Q: What is the target?

A: Hemerythrin from Hyphomicrobiales, possibly just one domain of it. The binder is an antibody Fv.

Target sequence: MSTSKANDTILDVRQIMPHMRHPLIFDTFDQLEPGKSFLVVNDHDPRPLLYRFGINYPGKFDWDYVAKGPEIWKVRISREAE

Starting binder: VH: EVQLVESGGGLVQPGGSLRLSCAASGFTLSSGLLHWVRQAPGKGLEWVAVVFTDIDDTNYADSVKGRFTISADTSKNTAYLQMNSLRAEDTAVYYCSRWRIKGGFKRNYWGQGTLVTVSS VL: DIQMTQSPSSLSASVGDRVTITCRASQDIGNFLAWYQQKPGKAPKLLIYSASYLASGVPSRFSGSRSGTDFTLTISSLQPEDFATYYCQQLNLLINTSTFGQGTKVEIK

Computed backbone of the complex, before any changes:
Amino acid sequence: MSTSKANDTILDVRQIMPHMRHPLIFDTFDQLEPGKSFLVVNDHDPRPLLYRFGINYPGKFDWDYVAKGPEIWKVRISREAE
Amino acid sequence: EVQLVESGGGLVQPGGSLRLSCAASGFTLSSGLLHWVRQAPGKGLEWVAVVFTDIDDTNYADSVKGRFTISADTSKNTAYLQMNSLRAEDTAVYYCSRWRIKGGFKRNYWGQGTLVTVSS
Amino acid sequence: DIQMTQSPSSLSASVGDRVTITCRASQDIGNFLAWYQQKPGKAPKLLIYSASYLASGVPSRFSGSRSGTDFTLTISSLQPEDFATYYCQQLNLLINTSTFGQGTKVEIK
């Protein structure tokens, strides 16, 4: 029996300086095992982050909006299983 | 099996209206980009409209702004294109096309198209 | 508005030829460019996503590349089933828009 959907690590970036948010999120993604995910908590729609995932990780990620504002935005980011 | 099926095309007079449907099966329309793309007889592909269904964000080509409205009804797993104030130059085969976010934008699907003819 | 300038508009080639088709974007679009093949009476079929990645089930004779705002589709050795019209498409996720190139018809010589 697998513990698939391993516990989502919550990465709340609302208290992180704006220019450091994307590097931290990408570093977190790079450390994920294939098939694993984490939850990003942000104070606005992270659409620019989705664009950068498309550029940096084509074919390698999933993206699911979990909360859609207006105050709190949550996105589950998953590393595609190899 | 994943399918997109367009319907609602036909013959209409200039100034008229039509509503096109794009029914999805084998997957849900609740996430991703759904486009309407048209192709006039003997011509190339022209992007018409998009909805980013996750957040209900829409946009349109300048040629159809103010006349066409894209929408999605996730409970029916169907997208729509409401076309008003139709002109002869709107005559085309209309396709729906979808990009999934899952898998990092590597999966793209098309329907078979539905013909709209705008003629007196 | 982002313009996609595709060239040539048509070409004639023989089976076995190397075929090159280009799209130029009017501004930086990153790698959000797809290539499609379309045969008469059929919907387009995805060949290449994200500028250079081969779509599932597409023969390896197809490849895509990018240099700045110039994008190239290459067919290394043309086969009889490759006679078709080819299109590029850019996606702009930031402003939720898209544009197609004008198309390239590949005809038998």
């Amino acid at each position: 029996m697998s513990t698939s959907k391993a516990n989502d690590t919550i990465l709340d970036v609302r208290q992180i300086m704006p220019h450091m948010r994307h590097p931290l999120i990408f570093d977190t993604f790079d450390q994920l095992e294939p098939g694993k995910s984490f939850l990003v908590v942000n104070d606005h729609d992270p659409r620019p982050l989705l664009y950068r995932f498309g550029i940096n990780y084509p074919g390698k990620f999933d993206w699911d909006y979990v909360a859609k504002g207006p105050e709190i935005w949550k996105v589950r980011i998953s590393r595609e299983a190899e | 099996e994943v399918q997109l099926v367009e319907s609602g095309g036909g013959l209409v007079q200039p100034g008229g209206s039509l509503r096109l449907s794009c029914a999805a099966s084998g997957f849900t329309l609740s996430s991703g980009l759904l486009h309407w793309v048209r192709q006039a007889p003997g011509k190339g592909l022209e992007w018409v409209a998009v909805v980013f269904t996750d957040i209900d964000d829409t946009n349109y080509a300048d040629s159809v702004k103010g006349r066409f409205t894209i929408s999605a009804d996730t409970s029916k797993n169907t997208a729509y294109l409401q076309m008003n104030s139709l002109r002869a130059e709107d005559t085309a085969v209309y396709y729906c096309s979808r990009w999934r976010i899952k898998g990092g934008f590597k999966r793209n699907y098309w329907g078979q198209g539905t013909l709209v003819t705008v003629s007196s | 508005d982002i313009q996609m300038t595709q060239s040539p508009s048509s070409l004639s080639a023989s089976v076995g030829d190397r075929v090159t088709i280009t799209c130029r974007a009017s501004q930086d679009i990153g790698n959000f460019l797809a290539w499609y093949q379309q045969k008469p009476g059929k919907a387009p079929k995805l060949l290449i996503y994200s500028a250079s990645y081969l779509a599932s089930g597409v023969p390896s004779r197809f490849s895509g590349s990018r240099s700045g705002t110039d994008f190239t589709l290459t067919i290394s050795s043309l086969q009889p089933e490759d006679f078709a019209t080819y299109y590029c498409q850019q996606l702009n996720l930031l402003i939720n828009t898209s544009t197609f190139g004008q198309g390239t018809k590949v005809e038998i010589k």

Q: Where is the site?

A: It spans a helical stretch from Arg47 to Ile55, a loop at Pro58 and Gly59, and strand residues including Phe61, Trp63 and Tyr65. Target residues have no prefix, H: and L: mark the heavy and light chains, and numbering is sequential along each chain. All structures and effects here come from computer prediction, not measurement. Each mutant is built on the reference, the best design so far, and compared with it.

Q: What is the expected effect of H:F52L + L:Y49I + L:N96D on binding?

A: It is expected to diminish binding greatly. H:Phe52 in CDR-H2 rests against Arg47, Leu50 and Tyr65, whereas framework L:Tyr49 only grazes Gly59 and L:Asn96 in CDR-L3 grazes Arg47. The mutant cannot be placed reliably on the target. Losing the broad phenyl ring is a plausible cause, but the swaps are not separated.

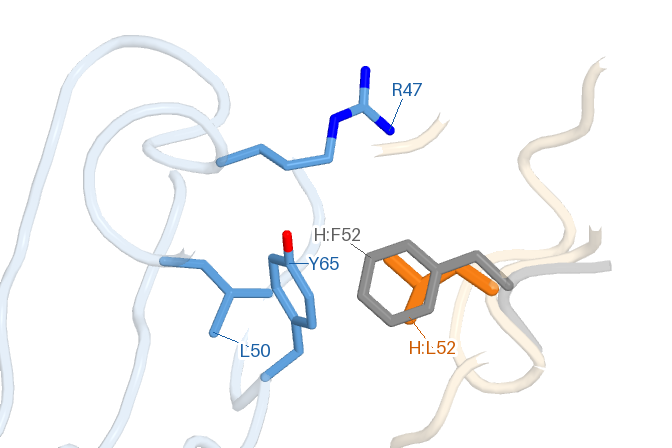
H:F52L beside Arg47, Leu50 and Tyr65, with the old side chain gray, the new one orange and target residues blue. Throughout, dashed lines are the polar contacts of just the one model drawn; the discussion ignores those that don't recur across predictions.

Q: Is L:F32Y a stronger or weaker binder than the reference?

A: Stronger, by prediction, so it becomes the reference. This CDR-L1 ring still lies against Tyr51, Gly54 and Ile55, and now hydrogen-bonds to the Tyr51 backbone. L:Asn31 gains a bond to the Gly54 backbone, though L:Leu94 leaves Pro48. The hydroxyl seems to add a polar anchor while preserving the ring's fit.

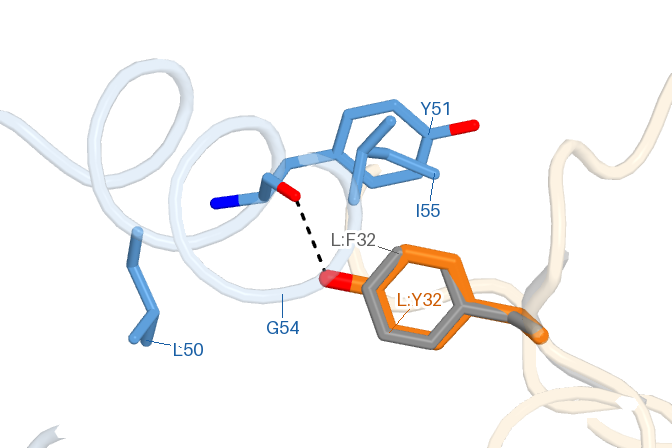
L:F32Y with Leu50, Tyr51, Gly54 and Ile55.

Q: Explain what L:L93S does to binding.

A: It is predicted to impair binding severely. L:Leu93 in CDR-L3 covers Leu50 and Tyr51 while hydrogen-bonding to Arg47 through its backbone. With serine, no dependable pose emerges. Serine offers the same backbone, so the missing hydrophobic bulk is the likely problem.

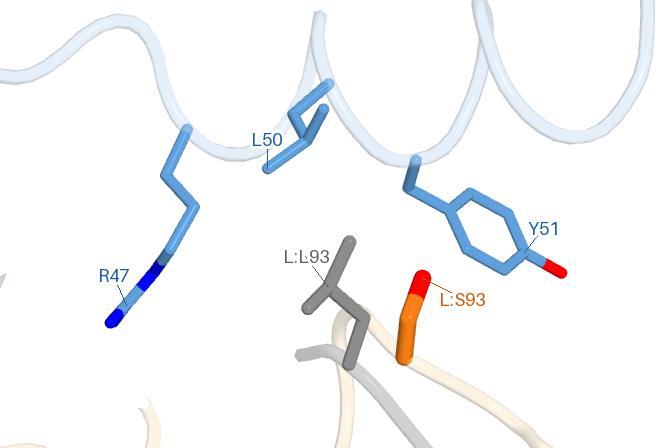
L:L93S with Arg47, Leu50 and Tyr51.

Q: Which direction does binding move with H:F52I + L:I29V?

A: Sharply downward, in the prediction. H:Ile52 keeps the Arg47 contact but misses Leu50, and L:Asn31 loses its bond to Gly54. Position L:29 in CDR-L1 only brushes Tyr51 with either residue. Isoleucine may lack the ring's reach, although the valine could also unsettle its loop.

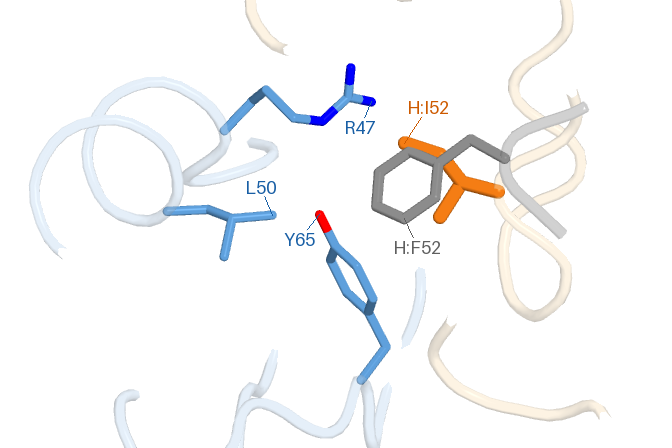
H:F52I with Arg47, Leu50 and Tyr65.

Q: Is L:N31Y worth it?

A: Probably not; binding is predicted to fall. Tyrosine keeps this CDR-L1 position against Ile55 but gives up the asparagine's hydrogen bond to the Gly54 backbone. L:Tyr32 picks up such a bond, while H:Ile101 loses Leu50. The compact amide may suit this spot better than a large ring.

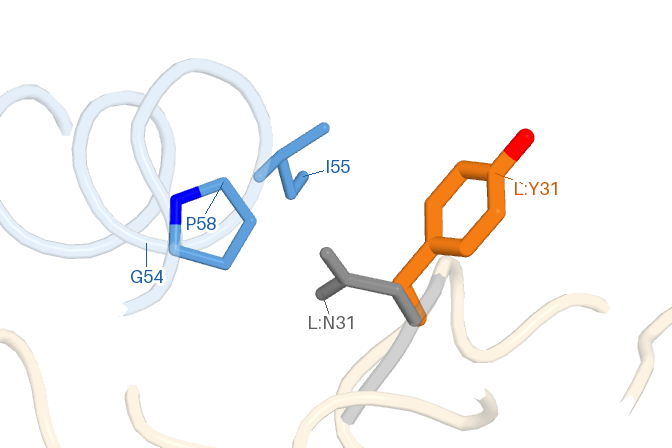
L:N31Y with Gly54, Ile55 and Pro58.

Q: What should I expect from H:F105M + L:L94Y?

A: A large expected loss of binding. In the reference, H:Phe105 in CDR-H3 sits against Leu50 and Phe61, and L:Leu94 in CDR-L3 against Tyr51. The mutant's placement is too uncertain to read contacts from. Flexible methionine might replace the ring poorly, or tyrosine might crowd the helix.

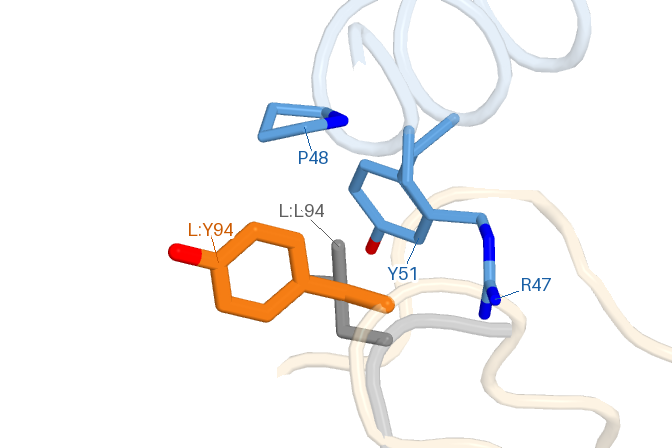
L:L94Y with Arg47, Pro48 and Tyr51.

Q: Is H:L33Y + H:L34I + H:I101L stronger or weaker than the reference?

A: Weaker, as modelled. Neither CDR-H1 leucine touches the target steadily, and of their replacements only H:Tyr33 skims Arg47. Position H:101 in CDR-H3 contacts Leu50 and Trp63 either way. H:Phe52 loses Leu50, but L:Asn96 gains a hydrogen bond to Arg47, so the contacts single out no cause.

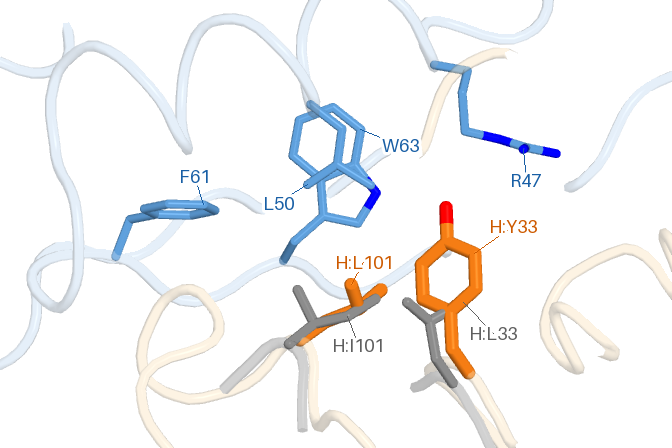
H:I101L and H:L33Y with Arg47, Leu50, Phe61 and Trp63.

Q: What does H:S31T + H:D54E + H:G103V do to binding?

A: It impairs predicted binding. H:Thr31 in CDR-H1 loses serine's faint touch on Trp63, and H:Glu54 in CDR-H2 keeps aspartate's contacts with Tyr65 and Lys68. In CDR-H3, H:Val103 loses glycine's backbone pairing with Phe61. The H:Lys102 salt bridge to Asp62 and the L:Asn31 bond to Gly54 also disappear. Branched valine may restrict a backbone shape that glycine allows.

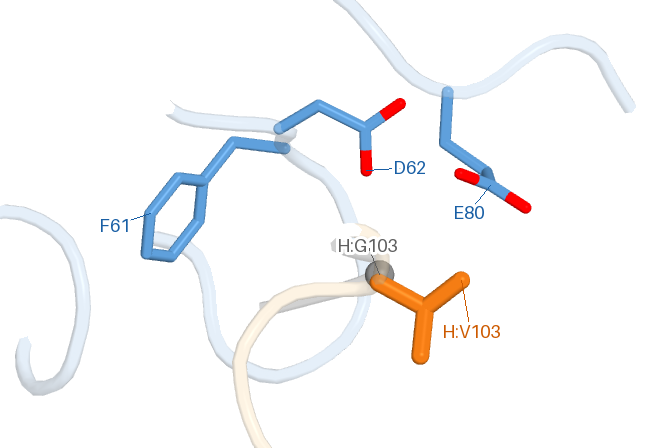
H:G103V with Phe61, Asp62 and Glu80.

Q: Which way does binding go with L:G30F + L:N31G + L:Y32L?

A: Nowhere; the prediction stays about flat, and the reference stands. L:Phe30 leans on Tyr51 and Ile55, which glycine hardly reaches, and L:Leu32 still covers Tyr51, Gly54 and Ile55. The hydrogen bonds from L:31 and L:32 to the helix are gone. Added packing may offset their loss.

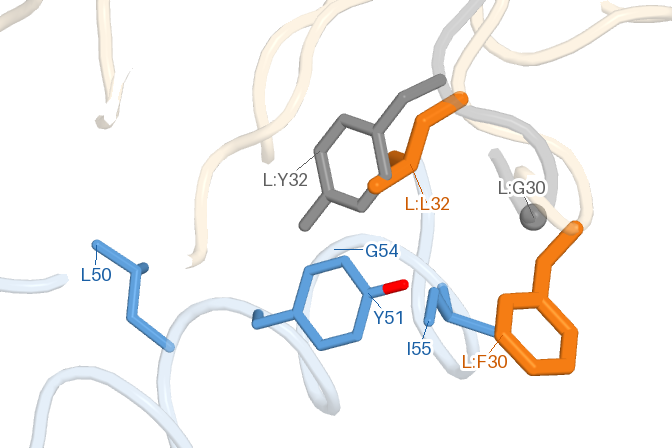
L:Y32L and L:G30F with Leu50, Tyr51, Gly54 and Ile55.

Q: I'm thinking about L:G30I + L:N31G. Worth it?

A: Probably not; a drop in binding is predicted. L:Ile30 reaches Tyr51, but L:Gly31 lacks the bond to Gly54, and L:Tyr32 loses its Tyr51 hydrogen bond and its packing on Tyr51 and Ile55. New contacts at Pro48 and Pro58 apparently do not make up for CDR-L1's looser hold.

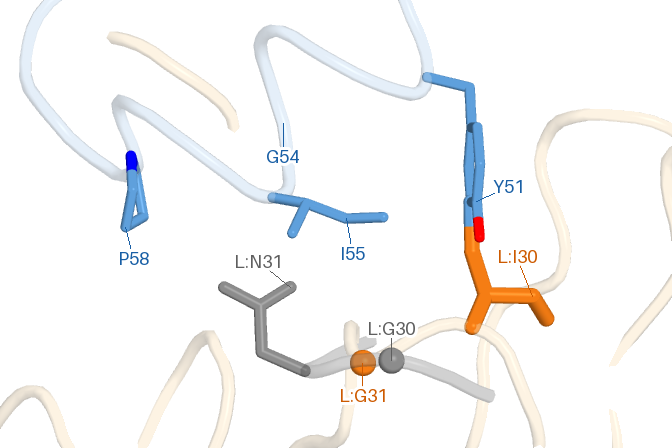
L:N31G and L:G30I with Tyr51, Gly54, Ile55 and Pro58.

Q: In short, what is the expected effect of H:R107F + L:L93I?

A: It is expected to enhance binding, and both swaps enter the reference. L:Ile93 keeps leucine's backbone bond to Arg47 and its hydrophobic contact with Leu50 and Tyr51. Position H:107 in CDR-H3 has no lasting target contact before or after. The contacts do not explain the gain or show which swap supplies it.

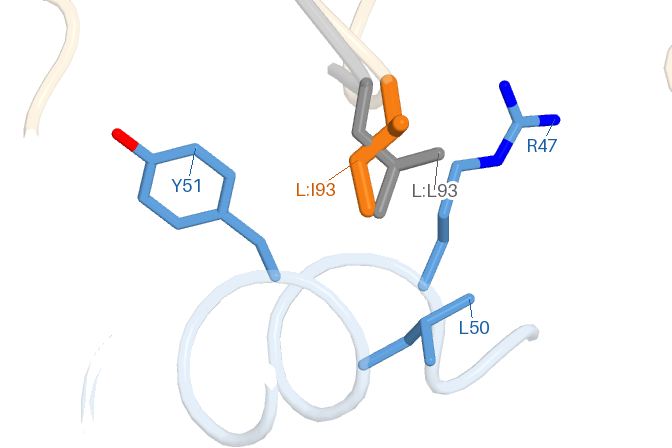
L:L93I with Arg47, Leu50 and Tyr51.

Q: Does H:F52D + L:Y32F make a stronger or weaker binder?

A: A much weaker one, by prediction. H:Asp52 trades packing on Arg47 and Leu50 for a salt bridge to Arg47, while H:Asp57 loses its own bridge to that arginine. L:Phe32 keeps its packing but drops the Tyr51 hydrogen bond. The new charge seems merely to relocate a salt bridge at the cost of hydrophobic cover.

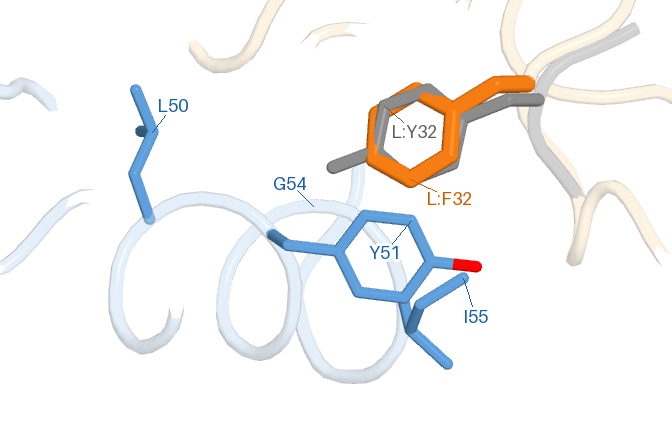
L:Y32F with Leu50, Tyr51, Gly54 and Ile55.

Q: Explain what H:I101M + H:G104N + L:Y49Q does to binding.

A: It badly impairs predicted binding. In the reference, H:Ile101 rests on Trp63, H:Gly104 in CDR-H3 pairs with the backbones of Gly59 and Phe61, and L:Tyr49 brushes Pro58 and Gly59. The mutant has no trustworthy pose. Polar asparagine may sit poorly near Phe61, but any of the swaps could be responsible.

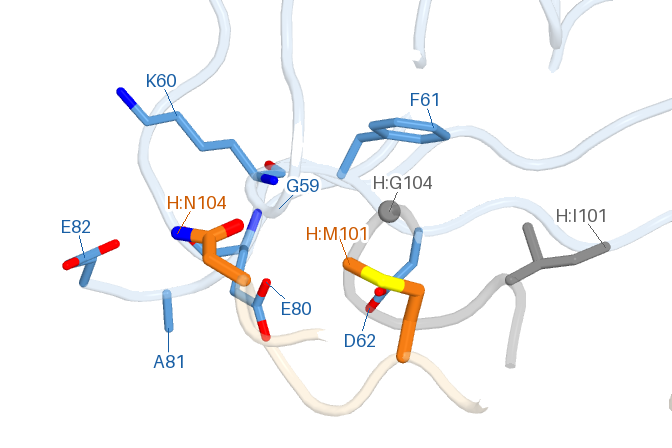
H:I101M and H:G104N, laid onto the reference's pose, with Gly59 to Asp62 and Glu80 to Glu82.

Q: Which direction does binding move with H:I101L alone?

A: Predicted binding stays roughly level, so the reference is unchanged. Leucine keeps Trp63 and adds Leu50, while H:Phe105 reaches Gly54 and L:Leu94 reaches Arg47. Either isomer appears to suit this hydrophobic spot, and the extra contacts bring no clear benefit.

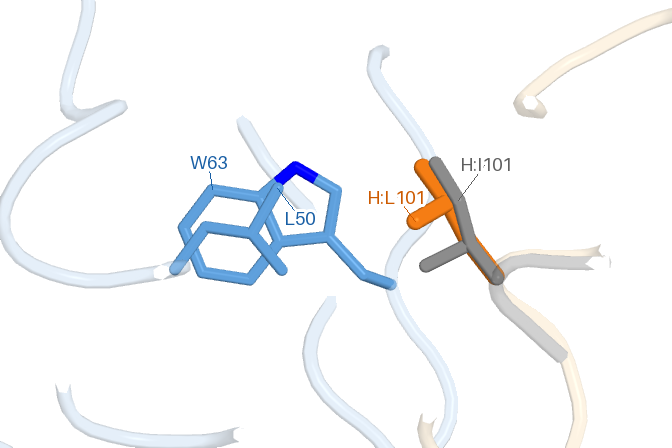
H:I101L with Leu50 and Trp63.

Q: Is H:I101L + L:G30H worth it?

A: Probably, yes. A gain in binding is predicted, and the pair joins the reference. L:His30 lies against Tyr51 and Ile55, filling space that glycine leaves open, though L:Asn31 loses Ile55. H:Leu101 contacts Leu50 and Trp63 and pairs with the Trp63 backbone, and H:Ile55 reaches Trp73. Since H:I101L alone is neutral, the histidine ring likely makes the difference, at least alongside that leucine.

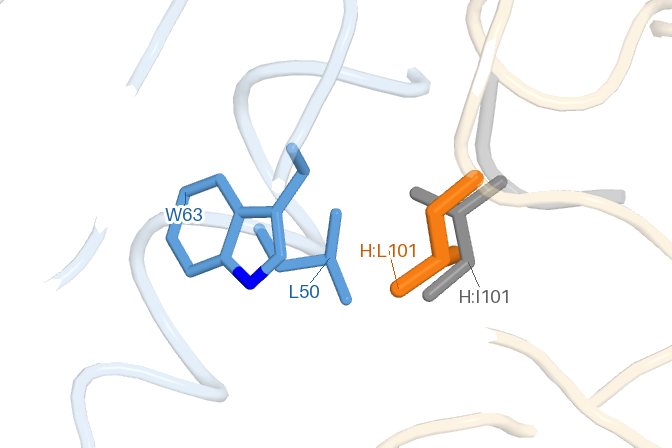
H:I101L with Leu50 and Trp63.

Q: What effect is expected from H:L33Y by itself?

A: Essentially none on binding, so it is left out. Tyrosine just reaches Arg47 and Leu50, where leucine makes no steady contact. H:Lys106 gains a salt bridge to Glu80 and L:Ser50 meets Pro58, but H:Phe52 loses Leu50. These shifts may cancel.

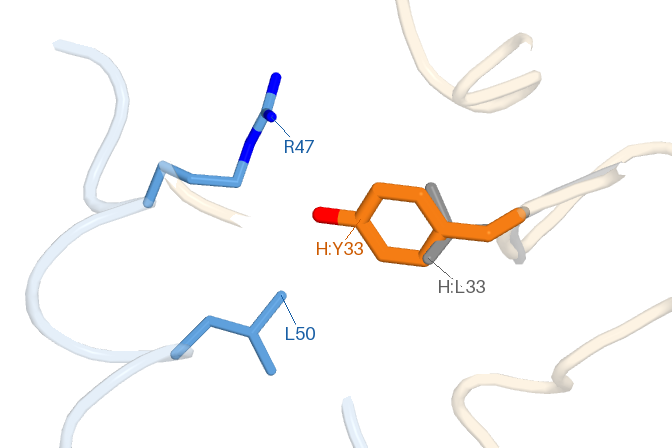
H:L33Y with Arg47 and Leu50.

Q: Is H:T53L + H:G104L + L:Y32F stronger or weaker than the reference?

A: Stronger, as computed, and all three swaps are kept. H:Leu104 exchanges glycine's backbone bonds for packing on Leu50, Gly54 and Phe61, while H:Gly103 takes over the pairing with Gly59. L:Phe32 keeps its packing without the Tyr51 hydrogen bond, and H:53 in CDR-H2 stays off the target. L:Leu94 gains a backbone bond to Arg47, while backbone-mediated bonds to Asp62 and Trp63 lapse. Filling the hydrophobic patch between helix and strand is a plausible explanation, though no swap is isolated.

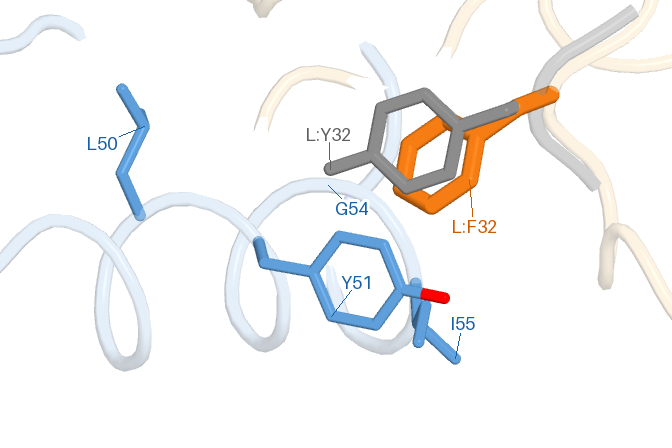
L:Y32F with Leu50, Tyr51, Gly54 and Ile55.

Q: What does L:I93W do to binding?

A: It is predicted to impair binding greatly, and is not adopted. Tryptophan touches Leu50 as well as Arg47 and Tyr51, but the backbone hydrogen bond to Arg47 is lost, and H:Ile55 leaves Trp73. The bulky indole probably displaces the loop. Together with the serine result, this suggests a preference for medium size.

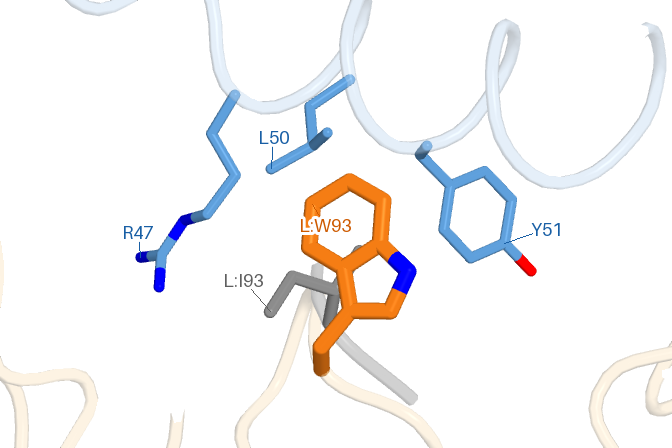
L:I93W with Arg47, Leu50 and Tyr51.

Q: Which design is best overall?

A: The one carrying H:T53L + H:I101L + H:G104L + H:R107F + L:G30H + L:L93I, with L:32 back at its original phenylalanine. Its predicted binding is far better than the starting design's, and its interface is modelled with confidence.

Final binder: VH: EVQLVESGGGLVQPGGSLRLSCAASGFTLSSGLLHWVRQAPGKGLEWVAVVFLDIDDTNYADSVKGRFTISADTSKNTAYLQMNSLRAEDTAVYYCSRWRLKGLFKFNYWGQGTLVTVSS VL: DIQMTQSPSSLSASVGDRVTITCRASQDIHNFLAWYQQKPGKAPKLLIYSASYLASGVPSRFSGSRSGTDFTLTISSLQPEDFATYYCQQLNILINTSTFGQGTKVEIK

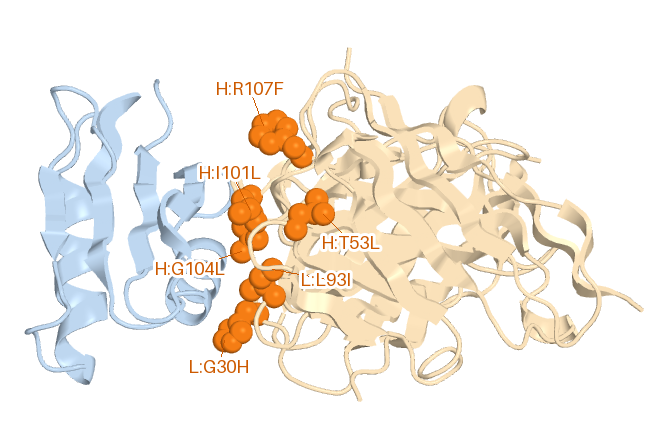
The whole final complex, with the target pale blue, the binder pale orange and side chains that differ from the start as orange spheres.

Q: What does this target want from a binder?

A: The predictions favor hydrophobic cover on the helix and neighboring strand. That means rings at L:30 and L:32 against Tyr51 and Ile55, leucine or isoleucine at L:93 on Tyr51 and at H:101 on Trp63, and leucine at H:104 over Leu50 and Phe61. The hydroxyl at L:32 helps early on, but the best design does without it. Phenylalanine at H:52 looks worth keeping, since every mutant replacing it fares far worse, though always with other swaps present.

Polar contacts frame that packing. H:Asp57 and the backbones of L:93 and L:94 hold Arg47, L:Asn31 bonds to Gly54, H:Gly103 pairs with Gly59 and Phe61, and H:Lys106 meets Glu80.

The predictions argue against serine or tryptophan at L:93 and tyrosine at L:31. Less firmly, because they come only in combinations, they disfavor aspartate at H:52, valine at H:103, asparagine at H:104, and H:F105M + L:L94Y.